# Substitutions in a Nanobody Against Ribonuclease P Protein Component 1

The target was archaeal ribonuclease P protein component 1.

Target sequence: MTRKTITMHELIGLKVKVINSSHPGLIGIEGYVIDETRNTLTILGEKVWIVPKNVAEFEFEIDDKKIRIKGEELIGRPEMRLKKR

Starting nanobody sequence, numbered sequentially rather than by an antibody scheme: QVQLVESGGGLVQPGGSLRLSCAASGFTSEDLSNLIMGWFRQAPGQGLEAVAAIFWSSGRTYYADSVKGRFTISRDNSKNTLYLQMNSLRAEDTAVYYCAAFVLSPGSFVSDSLYWGQGTLVTVSS

In silico complex, binder last:
Amino acid sequence: MTRKTITMHELIGLKVKVINSSHPGLIGIEGYVIDETRNTLTILGEKVWIVPKNVAEFEFEIDDKKIRIKGEELIGRPEMRLKKR
Amino acid sequence: QVQLVESGGGLVQPGGSLRLSCAASGFTSEDLSNLIMGWFRQAPGQGLEAVAAIFWSSGRTYYADSVKGRFTISRDNSKNTLYLQMNSLRAEDTAVYYCAAFVLSPGSFVSDSLYWGQGTLVTVSS
Repeated sequence: MTRKTITMHELIGLKVKVINSSHPGLIGIEGYVIDETRNTLTILGEKVWIVPKNVAEFEFEIDDKKIRIKGEELIGRPEMRLKKR
Repeated sequence: QVQLVESGGGLVQPGGSLRLSCAASGFTSEDLSNLIMGWFRQAPGQGLEAVAAIFWSSGRTYYADSVKGRFTISRDNSKNTLYLQMNSLRAEDTAVYYCAAFVLSPGSFVSDSLYWGQGTLVTVSS
């Protein structure tokens, strides 16, 4: 799976980690995506976090492969991103 | 005081079914409007894995890929009880299952109250 392919993928249910951010307190958040809006991911781990896409770089795990992508490339509602494909 | 009590675990053969319950008490009406509840599991020697979650007010659900199509999360608002219907069970589903509650206060971007049950063991074995 490439970075371009992941923008066509449903993100809810994926394992995720915040690997970089302009907000240092967000780095290291990990868990599972349980909700997505145009501009945010809600991550369920030891807590629930609402993470803005445009301030973070994410690492997703899909089929035992890890894919890193800047959250700004994921902007858009999930149904609209899937329909663009 | 919020309390979560799980029940319904046990020994079951592969392909079988179990229904887990989590009785919740002590939430205010405001808590319930901002409540996310879920099931987590921990297999021997492994970390916690999120299994399923439900937004209490809306009923919106999430499922881990490993359980989609086999498990159904639901809740009964009148009994403040969370359920996990587990069908087509496999050996890899063997774990202690935990009920968890996350309250997200209005205006917050991180849950500020976390509650955990004590767990119920599910063993899937021939």

All structures and effects on binding were computed, not measured.

## Candidate 1

The starting nanobody served as the first template and received Phe102→Trp/Phe109→Asn in CDR3. Phe102 had rested against target Leu44, Lys47 and Val48, while Phe109 touched target Ile50 and shared a backbone hydrogen bond with it.

Versus the template, this variant was predicted to be the weaker binder. It could not be placed reliably on the target, so no contacts explained the loss.

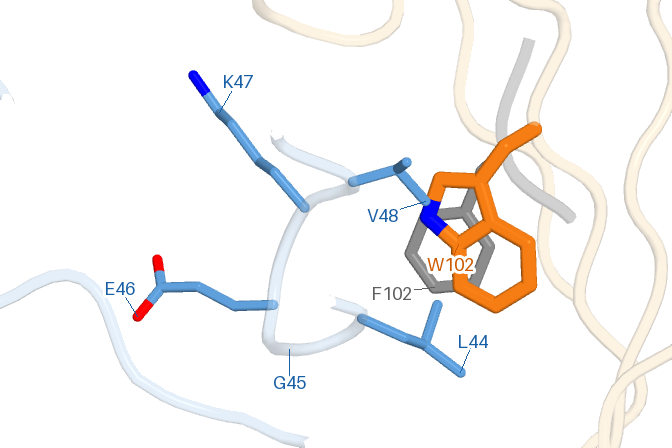
Phe102→Trp beside target Leu44, Lys47 and Val48, with the old side chain gray, the new one orange and target residues blue. Only one of the repeated predictions is pictured each time, with dashes for its possible hydrogen bonds; the text goes by what most predictions agree on, which may be fewer bonds.

## Candidate 2

Phe55→Tyr/Tyr62→Arg altered CDR2, where Phe55 had contacted target Ile34 and Asp35, and Tyr62 target Gly13 and Ile34.

The prediction was that binding went down. The binding geometry was uncertain, and the two effects could not be separated.

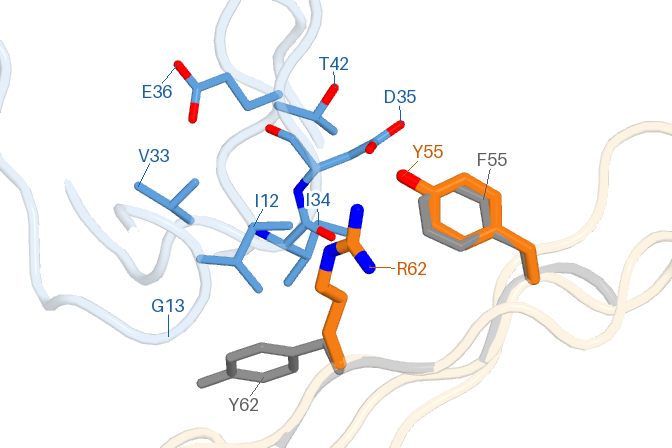
Phe55→Tyr/Tyr62→Arg, overlaid on the template pose, near target Gly13, Ile34 and Asp35.

## Candidate 3

Tyr62→Arg alone replaced the ring that lay against target Gly13 and Ile34.

The nanobody was now expected to bind less readily. No dependable complex emerged, but a long, charged side chain plausibly suited this largely nonpolar patch poorly.

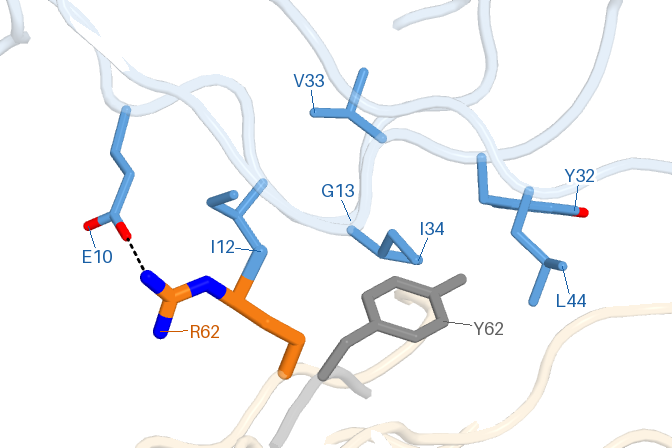
Tyr62→Arg near target Ile12, Gly13, Tyr32 and Ile34.

## Candidate 4

Ala53→Val/Tyr62→Trp/Phe109→Ser spanned CDR2 and CDR3. Ala53 had grazed target Leu44, Tyr62 had met target Gly13 and Ile34, and Phe109 had covered target Ile50.

Compared with the template, the variant was modelled as the poorer binder. Without a trustworthy structure, the cause remained open.

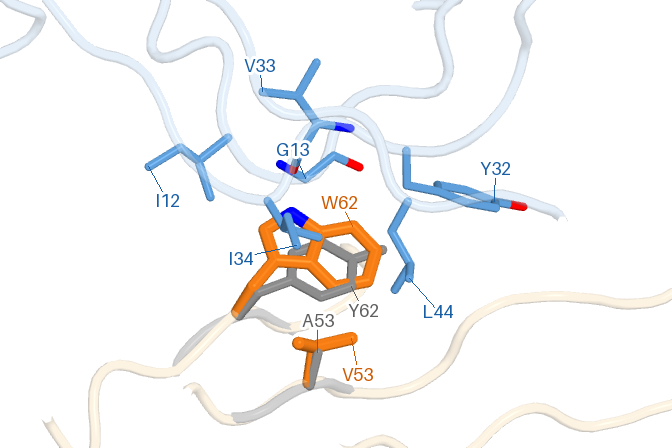
Ala53→Val/Tyr62→Trp, overlaid on the template pose, near target Tyr32, Ile34 and Leu44.

## Candidate 5

Ala53→Arg/Tyr62→Val/Leu104→Trp changed the same two CDR2 residues, next to target Leu44 and Ile34, along with a CDR3 leucine that leaned on target Ile50.

Predicted binding fell, and the nanobody found no well-defined position. The bulky arginine or tryptophan may have crowded the interface, although neither was tested alone.

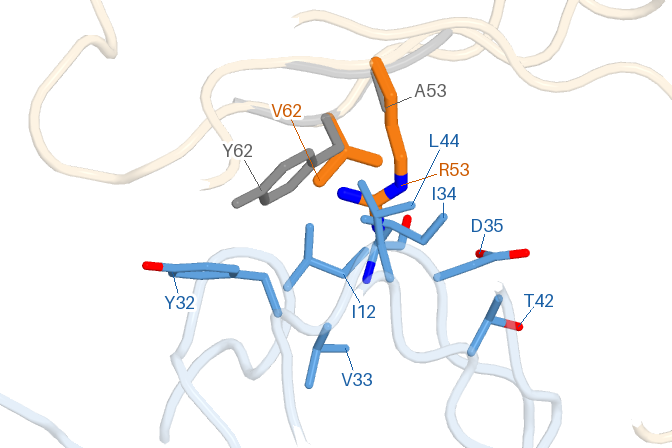
Ala53→Arg/Tyr62→Val, overlaid on the template pose, near target Tyr32, Ile34 and Leu44.

## Candidate 6

Ser108→Val/Phe109→Pro/Val110→Tyr rewrote a stretch of CDR3. Ser108 had brushed target Ile50, Phe109 had paired with its backbone, and Val110 had touched target Lys47 and Trp49.

The resulting nanobody was predicted to engage the target less readily, and its placement was unresolved. Proline lacks an amide hydrogen and could have disturbed the backbone pairing, but its effect was not isolated.

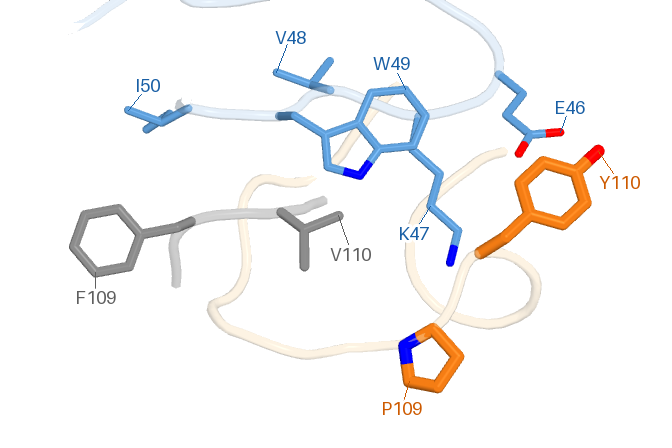
Phe109→Pro/Val110→Tyr, overlaid on the template pose, near target Lys47, Trp49 and Ile50.

## Candidate 7

Phe102→Tyr/Phe109→Leu/Leu114→Asp also lay within CDR3. Phe102 had contacted target Leu44, Lys47 and Val48, Phe109 had lain against target Ile50, and Leu114 had only skimmed target Glu46.

Versus the template, this variant was predicted to be a far stronger binder, and it became the new template. Tyr102 kept the ring contacts and added a hydrogen bond to the backbone of target Gly45. Leu109 preserved both packing and backbone pairing with target Ile50, while Asp114 formed a salt bridge with target Lys47. The added polar contacts may have helped, but no single substitution could be credited.

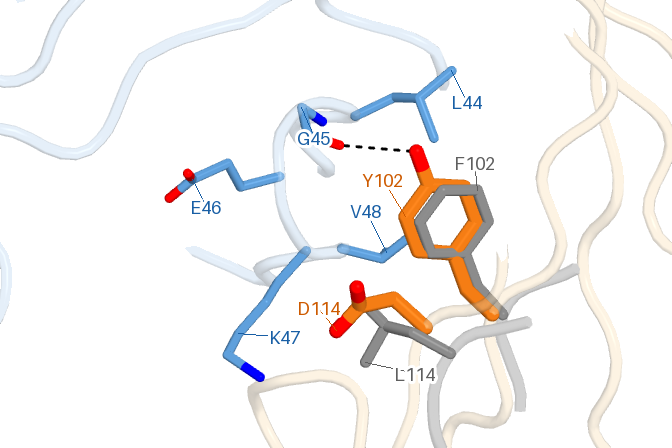
Phe102→Tyr/Leu114→Asp beside target Gly45, Glu46 and Lys47.

## Candidate 8

Tyr62→Thr shortened a side chain that, in the new template, touched target Ile12, Gly13 and Ile34.

Computed binding went up, and the substitution was carried forward. Thr62 gave up target Gly13 but retained both isoleucines, and binder Ile36 regained a contact with target Ile34 seen in the starting design. The compact threonine probably let the two surfaces settle closer together.

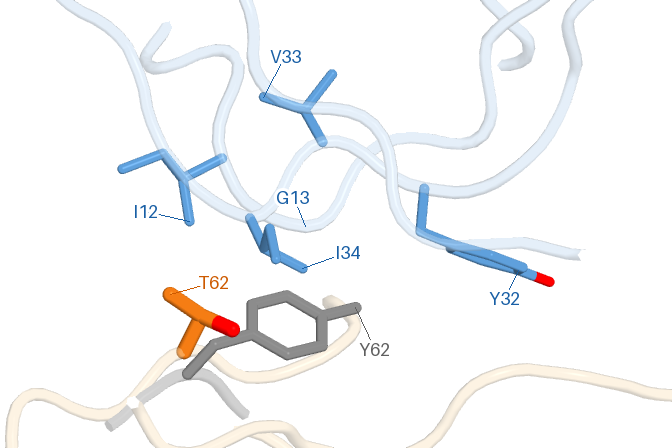
Tyr62→Thr beside target Ile12, Tyr32 and Ile34.

## Candidate 9

Tyr102→Phe/Asp114→Asn removed a hydroxyl and a charge. Tyr102 had hydrogen-bonded to target Gly45, whereas Asp114 by now made only glancing contact with target Glu46 and Lys47.

The nanobody was expected to bind more readily, and it became the template. Phe102 lost the hydrogen bond but still packed against target Leu44, Lys47 and Val48, and Asn114 remained peripheral. Binder Ala50 gained contact with target Leu44, while Thr62 gained packing and a backbone hydrogen bond with target Tyr32. The polar contacts of candidate 7 thus appeared dispensable, and a small shift in seating may have accounted for the gain.

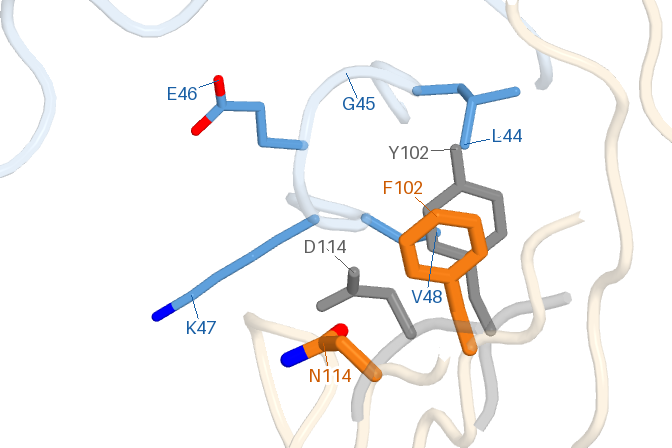
Tyr102→Phe/Asp114→Asn beside target Leu44, Gly45 and Lys47.

## Candidate 10

Phe55→Asn put a small amide in place of the ring resting on target Ile34.

Relative to the template, the variant was modelled as the weaker binder. Asn55 made no lasting contact, binder Ala50 left target Leu44, and Thr62 lost its hydrogen bonds to target Tyr32. The nonpolar ring had probably helped hold this region in place.

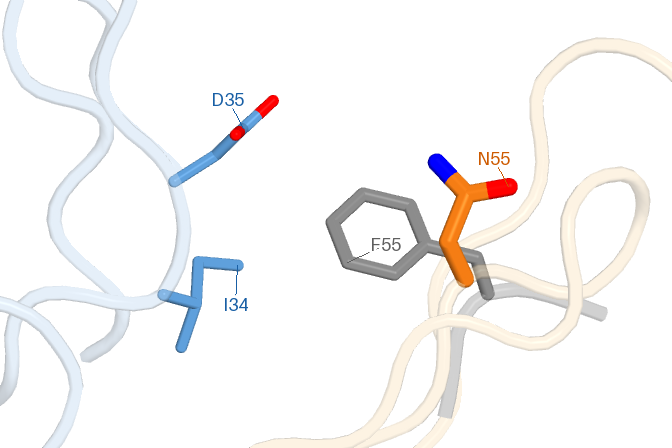
Phe55→Asn near target Ile34 and Asp35.

## Candidate 11

Phe55→Met/Leu109→Tyr/Val110→Tyr changed the residues that touched target Ile34, Ile50, and the Lys47 and Trp49 pair, respectively.

Predicted binding dropped sharply. Met55 contacted target Asp35 instead of Ile34, Tyr109 kept only its backbone bond, and Tyr110 touched only target Trp49. Binder Thr62 lost contacts with target Tyr32, and binder Asp65 lost a backbone bond to target Gly13. Poorer nonpolar packing at several sites was a likely cause.

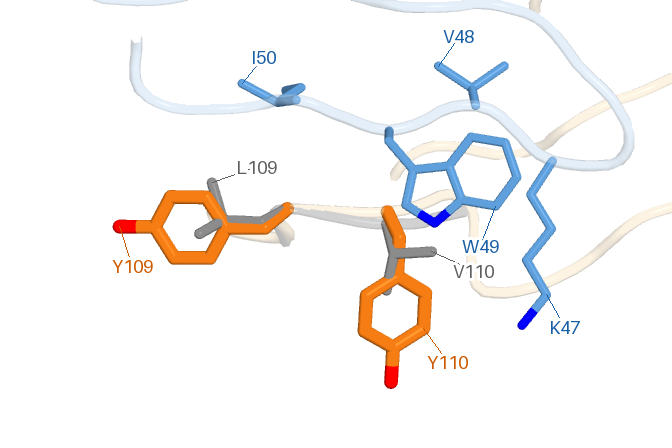
Leu109→Tyr/Val110→Tyr beside target Lys47, Trp49 and Ile50.

## Candidate 12

Ala53→Glu/Val110→Ile enlarged two residues. Ala53 had made a backbone hydrogen bond with target Tyr32, and Val110 had sat against target Lys47 and Trp49.

The nanobody was now predicted to bind far less readily, with no reliable bound arrangement. Burying a glutamate could have been costly, but the isoleucine might also have contributed.

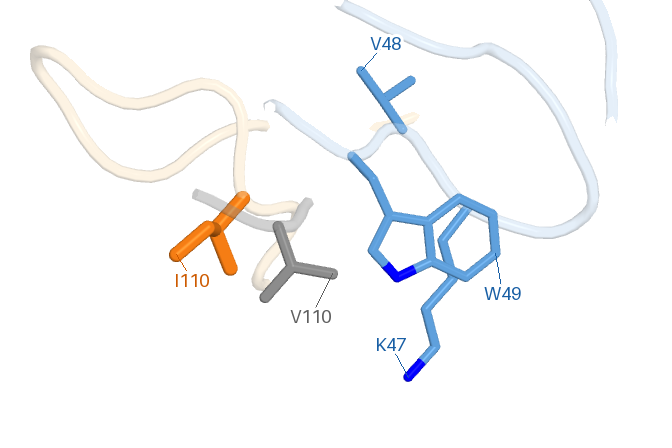
Val110→Ile, overlaid on the template pose, near target Lys47, Val48 and Trp49.

## Candidate 13

Thr62→Tyr/Phe102→Tyr restored two earlier tyrosines. Thr62 had touched target Ile12, Tyr32 and Ile34 and hydrogen-bonded to Tyr32, while Phe102 lay against target Leu44, Lys47 and Val48.

Against the template, this variant was the weaker predicted binder. Tyr102 recovered the bond to target Gly45, but Tyr62 reached only target Gly13 and Ile34, and binder Ile36, Ala50 and Ala53 each lost a contact. The result agreed with candidates 8 and 9, suggesting that one added hydrogen bond did not offset a poorer overall fit.

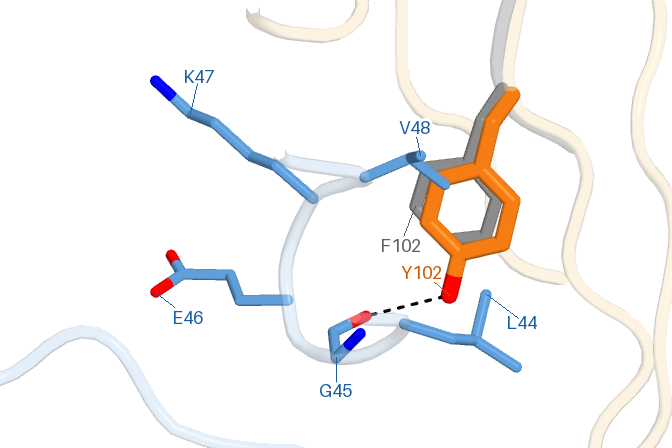
Phe102→Tyr beside target Leu44, Gly45 and Val48.

## Candidate 14

Thr62→Gln lengthened the polar side chain bonded to target Tyr32.

Modelled binding declined. Gln62 still touched target Ile12 and Ile34 but no longer engaged Tyr32, and binder Ala53 and Asp65 lost their backbone bonds. New contacts from binder Glu49 and Asn114 evidently did not compensate. Polarity alone seemed insufficient without threonine's short reach.

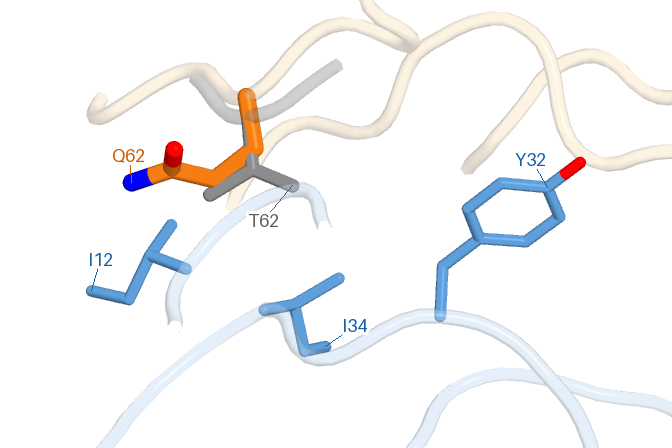
Thr62→Gln beside target Ile12, Tyr32 and Ile34.

## Candidate 15

Phe55→Lys/Thr62→Glu introduced charges at two positions that had both contacted target Ile34.

The nanobody was expected to bind much less readily. Lys55 found no stable partner, and Glu62 kept target Ile12 and Ile34 but lost Tyr32. Charged groups probably suited this nonpolar surface poorly, and the lost contacts echoed candidates 10 and 14.

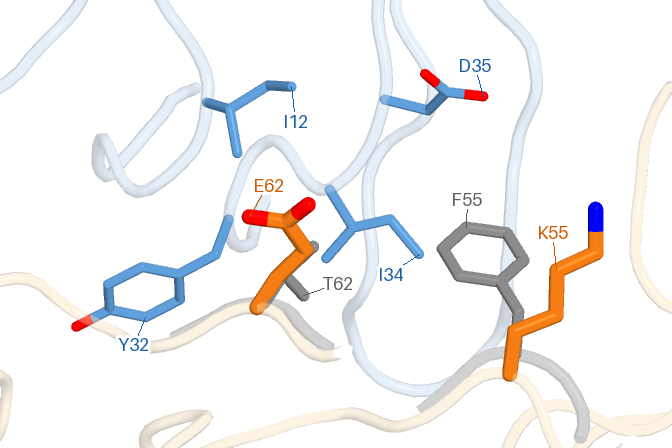
Phe55→Lys/Thr62→Glu near target Ile12, Tyr32, Ile34 and Asp35.

## Candidate 16

Ala53→Val/Leu104→Ala/Leu109→Val enlarged the alanine bonded to target Tyr32 and shortened both leucines touching target Ile50.

Versus the template, the variant was computed to be a far weaker binder. No credible complex was available to explain this, although crowding at binder position 53 and reduced cover of target Ile50 were both possible.

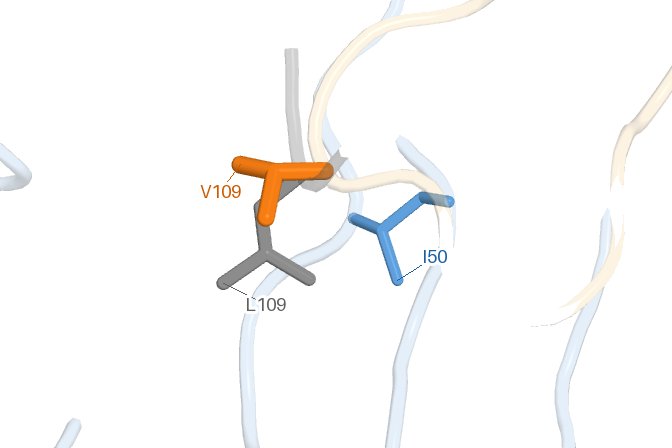
Leu109→Val near target Ile50.

## Candidate 17

Thr62→Tyr/Leu109→Gly replaced the threonine bonded to target Tyr32 and removed a side chain lying against target Ile50.

Predicted binding fell steeply. Tyr62 touched only target Ile34, and Gly109 retained the backbone bond without any packing. Binder Ala50, Ala53 and Ala64 lost contacts, while Phe55, Leu104 and Asn114 gained some. The losses around target Tyr32 and Ile50 probably outweighed those gains.

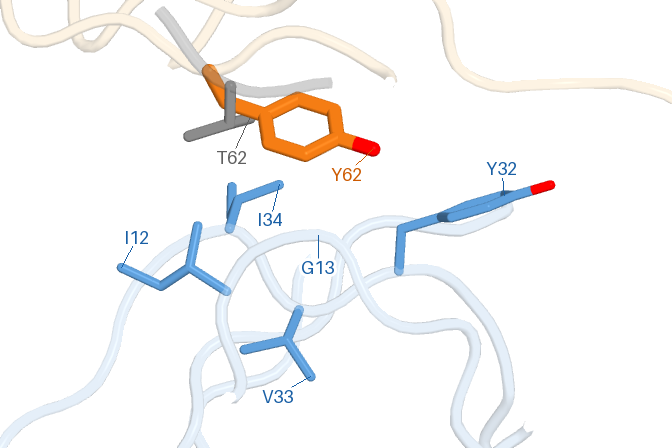
Thr62→Tyr beside target Ile12, Tyr32 and Ile34.

## The final design

Candidate 9 was the best design overall and was predicted to bind far more strongly than the starting nanobody. It carried Tyr62→Thr/Phe109→Leu/Leu114→Asn, with position 102 returned to phenylalanine.

Final sequence: QVQLVESGGGLVQPGGSLRLSCAASGFTSEDLSNLIMGWFRQAPGQGLEAVAAIFWSSGRTTYADSVKGRFTISRDNSKNTLYLQMNSLRAEDTAVYYCAAFVLSPGSLVSDSNYWGQGTLVTVSS

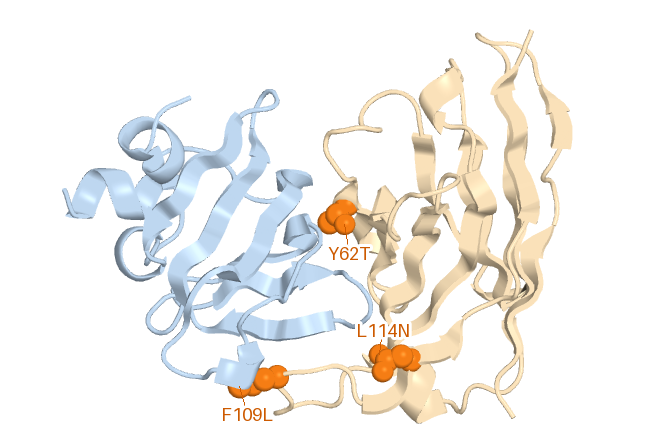
The final complex, with the target pale blue, the binder pale orange and the side chains that differ from the start as orange spheres.

The predictions favored close, mostly nonpolar packing on two target strands. At the strand bearing target Tyr32 and Ile34, they favored a short, hydrogen-bonding threonine at binder position 62 over tyrosine, glutamine or arginine, and a nonpolar phenylalanine at 55 over asparagine. Binder Ile36, Ala50 and Ala64 added packing, and Arg60 formed a salt bridge with target Asp35, although these four were never varied.

At the strand bearing target Val48 to Ile50, the favored design paired backbones through binder Leu109 and Ser111. It set the ring of Phe102 against target Leu44, Lys47 and Val48, aliphatic Leu104 and Leu109 against target Ile50, and compact Val110 against target Lys47 and Trp49. Binder position 114 was peripheral and needed no charge.

The predictions argued against long or charged side chains beside target Ile34. They also disfavored every candidate that enlarged binder Ala53 or Val110, replaced Leu104, or put anything but leucine or phenylalanine at 109, although those substitutions were tested only in combination with others.